A binder at this site must cover exposed aromatic and aliphatic side chains while accommodating the charged and polar groups among them, which are costly to take out of water without a partner. The target is a MarR family winged helix-turn-helix transcriptional regulator from Clostridium, and the binder is a 94-residue minibinder. All structures and binding outcomes here are computed rather than measured.

Target sequence: MNKNLICELFDDIFSVMPVFSKIILNVGDKVLKENGIAVAHIKVIYMVKRYKKINITDLGKALSSPKSNVTSWTNKLVKMGFVQRVFDEKDRRVIYIKLTDKGEAFFQFYEEALRKSFEEKLWKLSDEDLKLFKDTLDNMRKLVDKIK

Starting binder sequence: SQEEKDEEWKENMLEYFKPFDLFEGVKILKALKDHAKDQGDKNKLKVLKRIAKQYLKDAKEMNEKEGDEDEKKVNEKYIKEAEKVLKELEELAK

In silico complex, binder last:
């Protein structure tokens, strides 16, 4: 068993991955600040969009976050008009969260800004660097499959 | 070399440790503290102390500007948890 390598990987994960994410997706902070929201709120919007509608309990599981956090983030998004609460037709005790038209439009704007930033950064890479990037992602996927 | 890796780790952590939300930030700080403690690595504990100090400064400044009262209360909870982590780091880094 290679305990020293495992310890190095633990350190590397927290020092390398945030740097990579910041360099590649840099534009996100500006868009969010200009709209008065944080990354936590955009993660809520993404999950609500992905599931089309979702209750708070399942949203907490999807985000790996305590219910109190998810409730507070959702409340702010409701106040901003990005999401709305809807009652289940068969059981009014069940409340789902759905995107509004405003929330959908905002997410599309944010997603487009991220895509443009990503493309801008990749244009700076050589063909060899792009192959390295692709191989790196492929290797990460293989490792994730083994960990599952 | 190991010395080059240690210096890169230190520089990256000091420059780029900006967790996406306060819950995640506290969780990561605790995990890094426990890891460095288990390694007996005083130098990493000292770096983590500096990171925790800057993290708390940034979190408090952000929360002072937060207009949503419910988020402000949730954030205060995590700020207090981060203060506990800093206190532990101050003891461990001695």
């Amino acid at each position: 068993m290679n305990k020293n390598l495992i310890c190095e990987l633990f350190d590397d994960i927290f020092s390398v991955m945030p740097v990579f994410s910041k360099i590649i997706l840099n534009v996100g902070d500006k868009v969010l600040k200009e709209n008065g929201i944080a990354v936590a709120h955009i993660k809520v919007i993404y999950m609500v969009k992905r599931y089309k509608k979702i209750n708070i309990t399942d949203l907490g599981k999807a985000l790996s976050s305590p219910k109190s956090n998810v409730t507070s983030w959702t409340n702010k998004l409701v106040k901003m008009g990005f999401v709305q609460r809807v009652f289940d037709e068969k059981d009014r005790r069940v409340i789902y969260i759905k995107l509004t038209d405003k929330g959908e439009a905002f997410f599309q704007f944010y997603e487009e800004a991220l895509r443009k930033s990503f493309e801008e950064k990749l244009w700076k890479l050589s063909d060899e660097d792009l192959k390295l990037f692709k191989d790196t992602l492929d290797n990460m996927r293989k490792l994730v499959d083994k960990i599952k | 070399s190991q010395e080059e890796k240690d210096e890169e780790w230190k520089e990256n952590m000091l420059e780029y440790f900006k967790p996406f939300d306060l819950f995640e930030g506290v969780k990561i700080l605790k995990a890094l503290k426990d890891h460095a403690k288990d390694q007996g690595d005083k130098n990493k504990l000292k770096v983590l102390k500096r990171i925790a100090k800057q993290y708390l400064k940034d979190a408090k400044e952000m929360n002072e500007k937060e207009g949503d009262e419910d988020e402000k209360k949730v954030n205060e909870k995590y700020i207090k948890e981060a203060e506990k982590v800093l206190k532990e780091l101050e003891e461990l880094a001695k």

Residues belong to the binder unless assigned to the target. Initially, helices 1 and 2 lie against target Cys7 to Val19, while helix 4 and the preceding loop meet target His41 and Asn69 to Lys79. Each step modifies the baseline, the best design so far.

For the binder carrying p.Leu32Glu, predicted association with the target is disfavored relative to the baseline. Leu32, in helix 2, rests against target Phe10 and Phe14, and the variant cannot be placed reliably. Burying a carboxylate against two phenyl rings is probably costly, and the change is dropped.

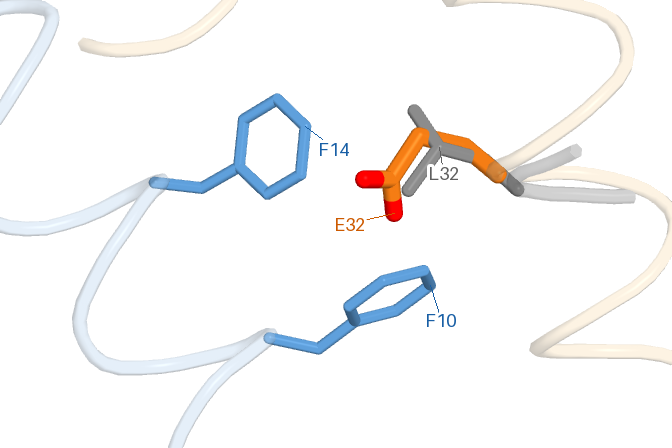
The p.Leu32Glu change beside target Phe10 and Phe14, with the old side chain gray, the new one orange and target residues blue. Dashes in these pictures mark polar contacts in a single prediction; a bond that most other predictions lack is treated as absent in the text.

Given p.Glu66Asp + p.Asp70Glu + p.Glu71Asn, the variant is expected to fall short of the baseline in binding. Loop residue Glu66 pairs with target Lys76. In helix 4, Asp70 makes little contact, whereas Glu71 hydrogen-bonds to target His41 and lies against target Ser72 and Lys76. Shorter side chains at 66 and 71 may miss these partners, but the discarded variant yields no dependable structure to check.

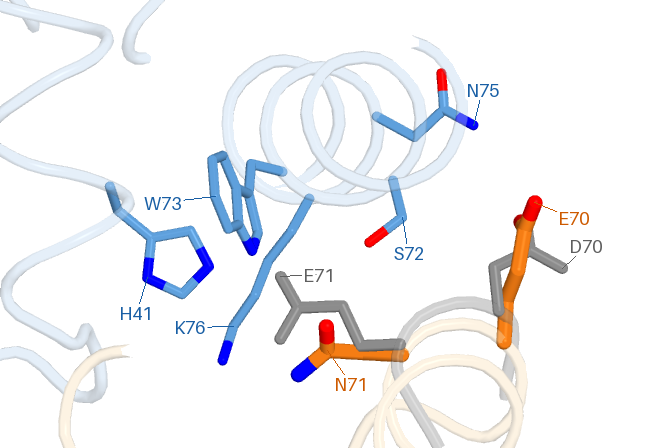
The p.Asp70Glu + p.Glu71Asn changes overlaid on the earlier pose, with target His41, Ser72, Trp73, Asn75 and Lys76.

The p.Asp21Ser + p.Ile28Pro variant is predicted to bind less tightly than the baseline. Loop residue Asp21 touches target Trp73, and Ile28 covers target Phe14; their replacements have no well-defined placement. Proline lacks a backbone amide hydrogen and may disrupt helix 2, although its effect is not isolated. Neither change is kept.

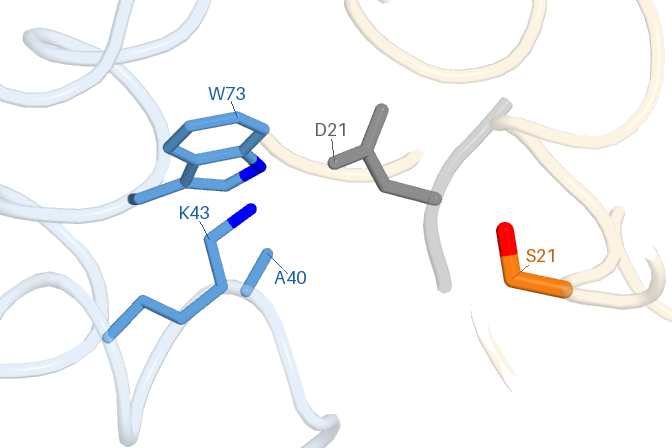
The p.Asp21Ser change overlaid on the earlier pose, with target Ala40, Lys43 and Trp73.

Of the baseline and the p.Trp9Arg + p.Phe20Leu + p.Glu71Tyr variant, the better predicted binder is the baseline, which stays. Trp9 in helix 1 lies against target Asp11 and Ser15, loop residue Phe20 meets target Val39, and Glu71 bonds to target His41. With three patches altered and the resulting complex uncertain, no single change can be blamed.

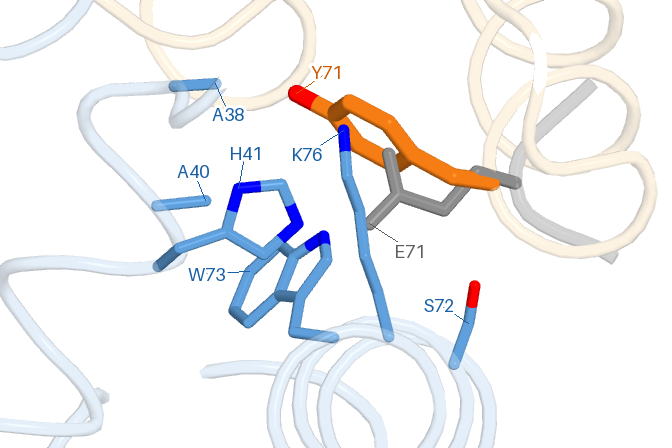
The p.Glu71Tyr change with target Ala38, Ala40, His41, Ser72, Trp73 and Lys76.

Computed affinity after p.Glu66Asp + p.Val74Ile stands about level with that of the baseline. Asp66 preserves the salt bridge to target Lys76, suggesting that either acid serves. In helix 4, the larger Ile74 settles against target Ser68 and Asn69, which valine only grazes, but the pair brings no clear gain and is not adopted.

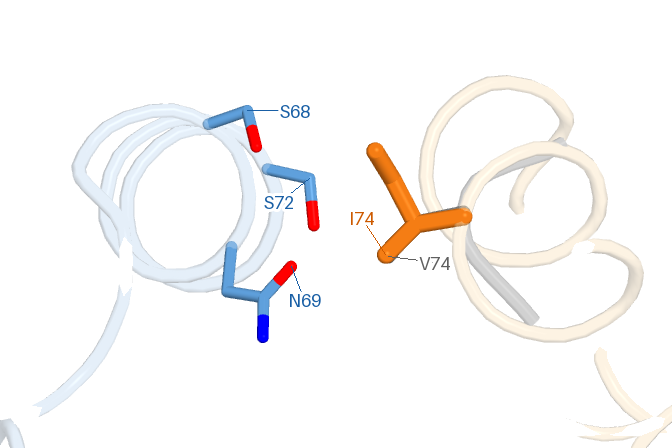
The p.Val74Ile change with target Ser68, Asn69 and Ser72.

For the binder carrying p.Asp21Glu + p.Phe23Leu + p.Leu32Met, modelled association is roughly on par with the baseline. Glu21 reaches target Ala40 as well as Trp73, Leu23 keeps the contact with target Pro66, and Met32 retains target Phe14 but loses Phe10. Some helix 1 contacts also shift. Conserving charge or hydrophobicity at each position plausibly explains the tolerance. The baseline is unchanged.

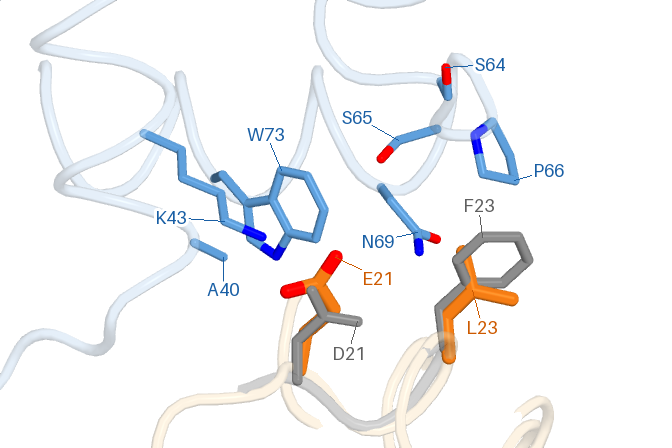
The p.Asp21Glu + p.Phe23Leu changes with target Ala40, Lys43, Ser64, Ser65, Pro66, Asn69 and Trp73.

Given p.His35Leu + p.Asp68Tyr, binding is expected to fall below the baseline. His35, in helix 2, contacts target Cys7 and Phe10 and hydrogen-bonds to target Asp11, while loop residue Asp68 pairs with target Lys79. Leucine cannot supply that hydrogen bond, nor tyrosine that salt bridge. Either loss could matter, but the variant's binding mode is unresolved, and it is set aside.

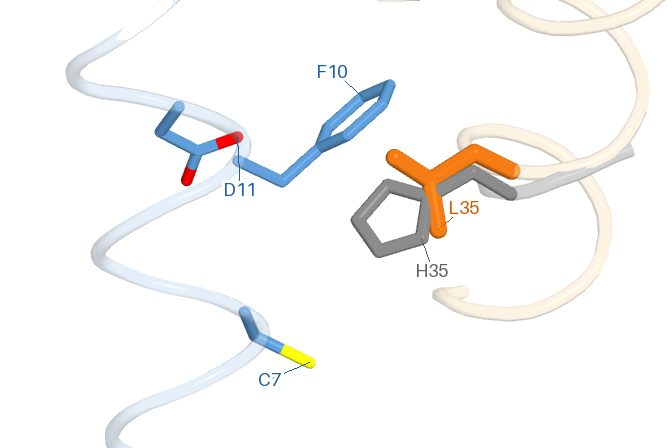
The p.His35Leu change with target Cys7, Phe10 and Asp11.

The p.Met13Glu + p.Ala31Val + p.Tyr78Trp variant should, by prediction, bind about as well as the baseline. Position 13 in helix 1 loses its hold on target Phe14, while Val31 in helix 2 closes on target Phe10. In helix 4, Trp78 preserves tyrosine's hydrogen bond to target Asn69 and adds contact with target Pro66. Gains and losses may cancel, and none of the changes is retained.

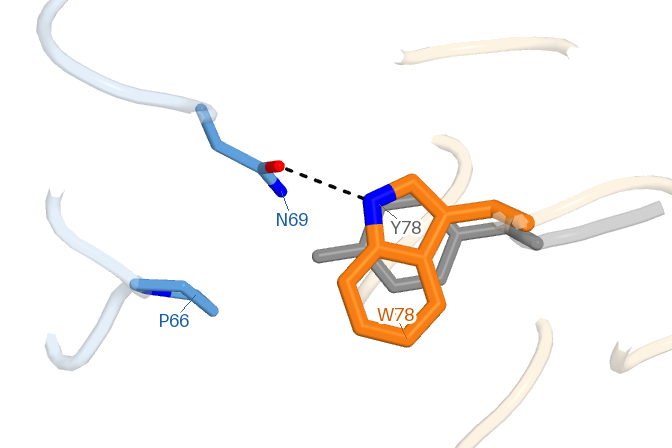
The p.Tyr78Trp change with target Pro66 and Asn69.

Between the baseline and the p.Glu71Gln variant, the better computed binder is the baseline. Glutamine has nearly the shape of glutamate, yet no reliable complex emerges. This suggests that charge helps a polar side chain lying between target His41 and Lys76. Glu71 stays in the baseline.

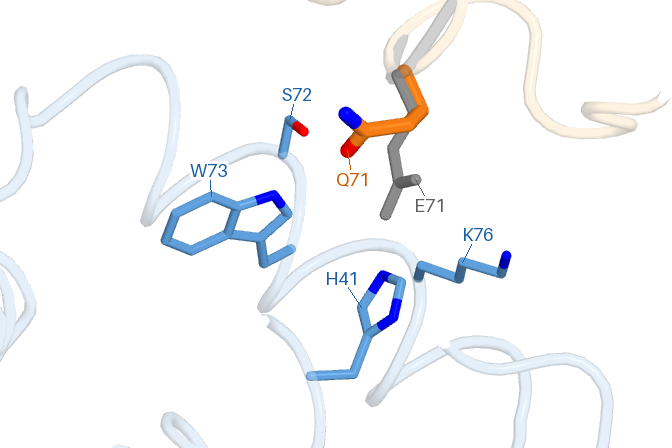
The p.Glu71Gln change overlaid on the earlier pose, with target His41, Ser72, Trp73 and Lys76.

Predicted affinity after p.Lys49Arg stands above that of the baseline. Neither residue at this helix 3 position touches the target consistently. Elsewhere, Trp9 gains a hydrogen bond to the backbone of target Phe14, Tyr16 moves from target Val19 to Phe14 and Ser21, and contacts of Trp9 with target Ser15 and Phe20 with target Val39 lapse. The contacts do not reveal how arginine produces the improvement. This variant becomes the baseline.

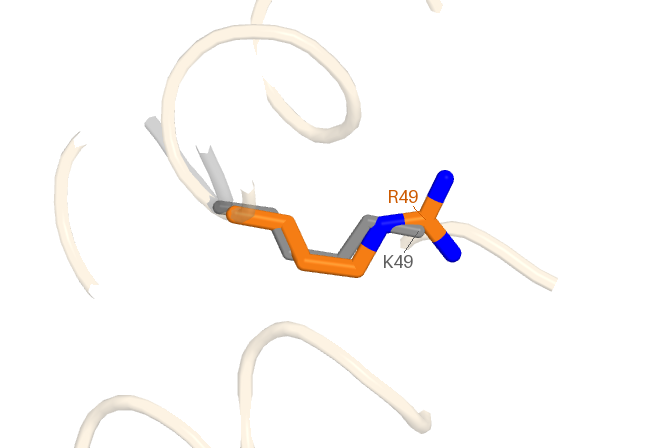
The p.Lys49Arg change, with no target residue near enough to draw.

For the binder carrying p.Tyr16Trp, computed association is about on par with the baseline. Both rings cover target Phe14, Met17, Pro18 and Ser21 from helix 1. The indole adds a hydrogen bond to target Ser21 without evident benefit, perhaps because it merely replaces one to water. Tyr16 is retained.

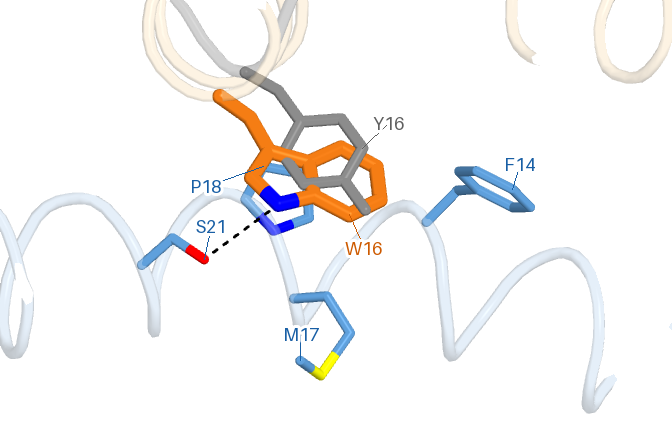
The p.Tyr16Trp change with target Phe14, Met17, Pro18 and Ser21.

Given p.Pro19His + p.Asp68Leu, the variant is expected to surpass the baseline in binding by a wide margin. In helix 1, position 19 switches from target Val39 to Leu25. Leu68 gives up the salt bridge and instead lies along target Lys76 and Lys79. Asp21 and Glu24 both gain salt bridges to target Lys43, and Asp70 takes over contact with target Ser72 from Glu71. Replacing the rigid proline may let the adjoining loop settle, although the two changes cannot be separated. Both are carried forward.

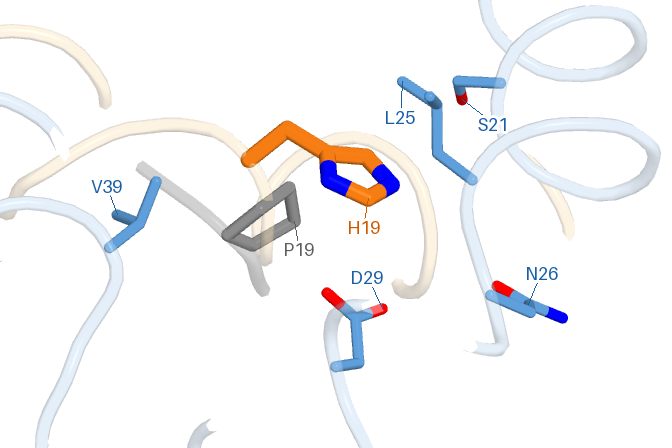
The p.Pro19His change with target Ser21, Leu25, Asn26, Asp29 and Val39.

The p.Asp70Glu variant is predicted to bind about as tightly as the baseline. Either acid rests on target Ser72 and hydrogen-bonds to target Asn75, so the extra methylene appears to add nothing. Asp70 remains.

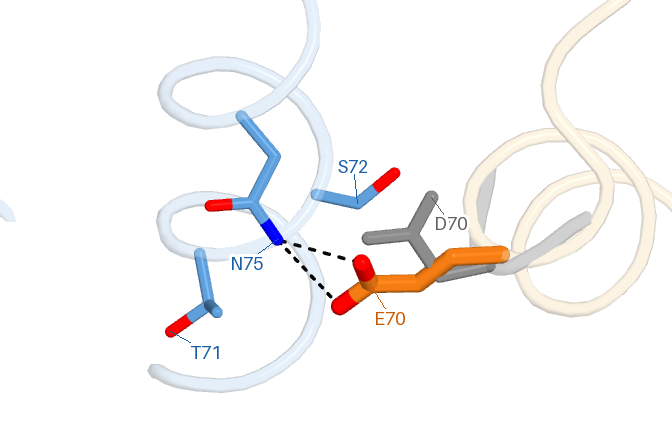
The p.Asp70Glu change with target Thr71, Ser72 and Asn75.

Of the baseline and the p.Asn12Trp + p.Phe20Met variant, the stronger modelled binder is the baseline. Asn12, in helix 1, touches target Pro18 and hydrogen-bonds to target Lys22. Tryptophan spreads over target Pro18, Val19 and Lys22 but forfeits that bond, while position 20 only brushes target Val39 in either form. The lost bond may outweigh the added surface, though Met20 could also contribute. Both changes are dropped.

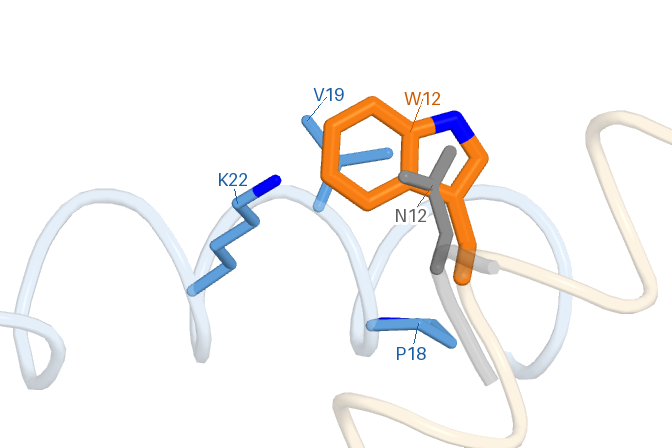
The p.Asn12Trp change with target Pro18, Val19 and Lys22.

Modelled affinity after p.Tyr16Leu + p.Asp21Ser stands below that of the baseline. Of the patch that tyrosine covers, Leu16 reaches only target Pro18. Ser21 of the binder still touches target Trp73 but loses target Ala40 and the salt bridge to target Lys43. Reduced coverage and lost charge pairing are both plausible causes, and the variant is discarded.

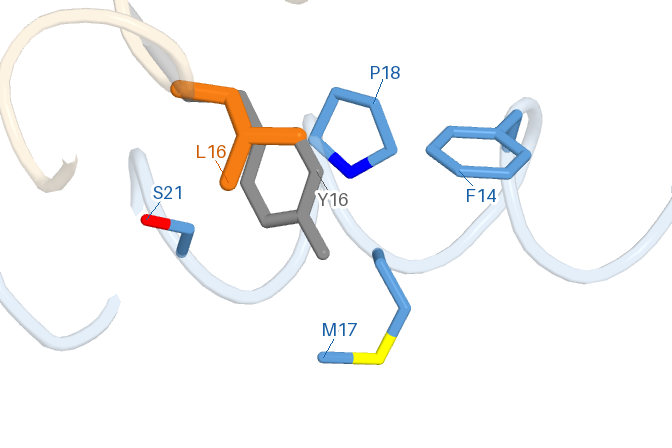
The p.Tyr16Leu change with target Phe14, Met17, Pro18 and Ser21.

For the binder carrying p.Glu15Ser + p.Leu68Asp + p.Glu71Phe, predicted association is favored over the baseline. In helix 1, serine removes a negative charge near target Asp29, and nearby His19 gains hydrogen bonds to target Ser21 and Asn26. Asp68 restores the salt bridge to target Lys79. Phe71 trades the hydrogen bond to target His41 for packing against target Ala38, His41 and Trp73, with a backbone hydrogen bond to target Ser72.

Ring packing may compensate for the lost charge as glutamine cannot. However, the earlier Tyr71 variant fares worse, whether through its hydroxyl, its companion changes or its different baseline, so aromaticity alone is no guarantee. All three changes are adopted, with none individually credited.

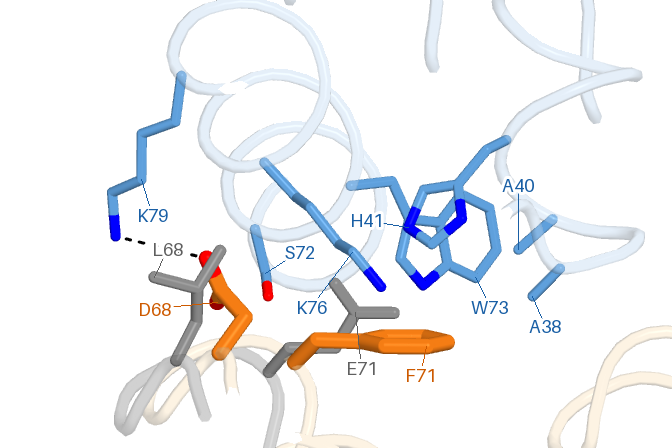
The p.Leu68Asp + p.Glu71Phe changes with target Ala38, Ala40, His41, Ser72, Trp73, Lys76 and Lys79.

Given p.Tyr16Phe + p.Phe23Tyr, the variant is expected to roughly equal the baseline in binding. Phe16 covers the same target patch as tyrosine, and Tyr23 in helix 2 stays against target Ser65 and Pro66. The hydroxyl seems unimportant at either position, and the baseline stands.

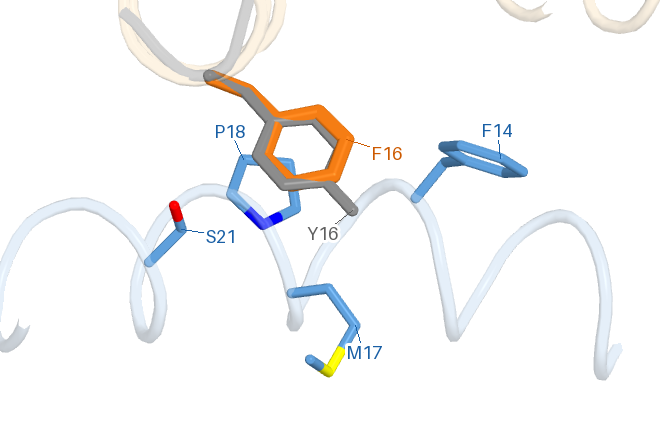
The p.Tyr16Phe change with target Phe14, Met17, Pro18 and Ser21.

The best design overall carries p.Glu15Ser + p.Pro19His + p.Lys49Arg + p.Glu71Phe, with position 68 back at its original aspartate. Its interface is modelled with confidence, and its predicted binding is far better than that of the starting design.

Final binder sequence: SQEEKDEEWKENMLSYFKHFDLFEGVKILKALKDHAKDQGDKNKLKVLRRIAKQYLKDAKEMNEKEGDEDFKKVNEKYIKEAEKVLKELEELAK

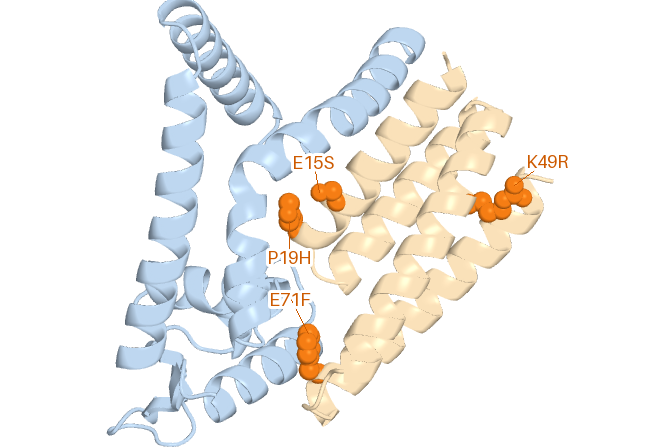
The whole final complex, with the target pale blue, the binder pale orange and side chains that differ from the start as orange spheres.

The predictions favor hydrophobic coverage of target Phe10, Phe14 and Pro18, supplied by Met13, Ile28, leucine or methionine at 32, and an aromatic ring at 16, where tyrosine, phenylalanine and tryptophan all serve. Hydrogen bonds border this patch: Trp9 to the backbone of target Phe14, Asn12 to target Lys22, His35 to target Asp11, and His19 to target Ser21, Asn26 and Asp29. The preferred design also has a neutral residue at 15 and, for reasons that remain unclear, arginine at 49.

Across the rest of the site, the predictions favor acids at 21 and 24 facing target Lys43, and at 66 facing target Lys76, while 68 accommodates aspartate or leucine. Phe23 covers target Pro66, and a hydrogen-bonding ring at 78 meets target Asn69. Beside target His41 and Trp73, position 71 accepts glutamate or, in the best combination, phenylalanine.

The clearest things to avoid are glutamate at 32 and glutamine at 71, each disfavored on its own. Evidence from combined changes also argues, less firmly, against proline within helix 2, leucine at 16, serine at 21 and loss of the hydrogen bonds at 12 and 35.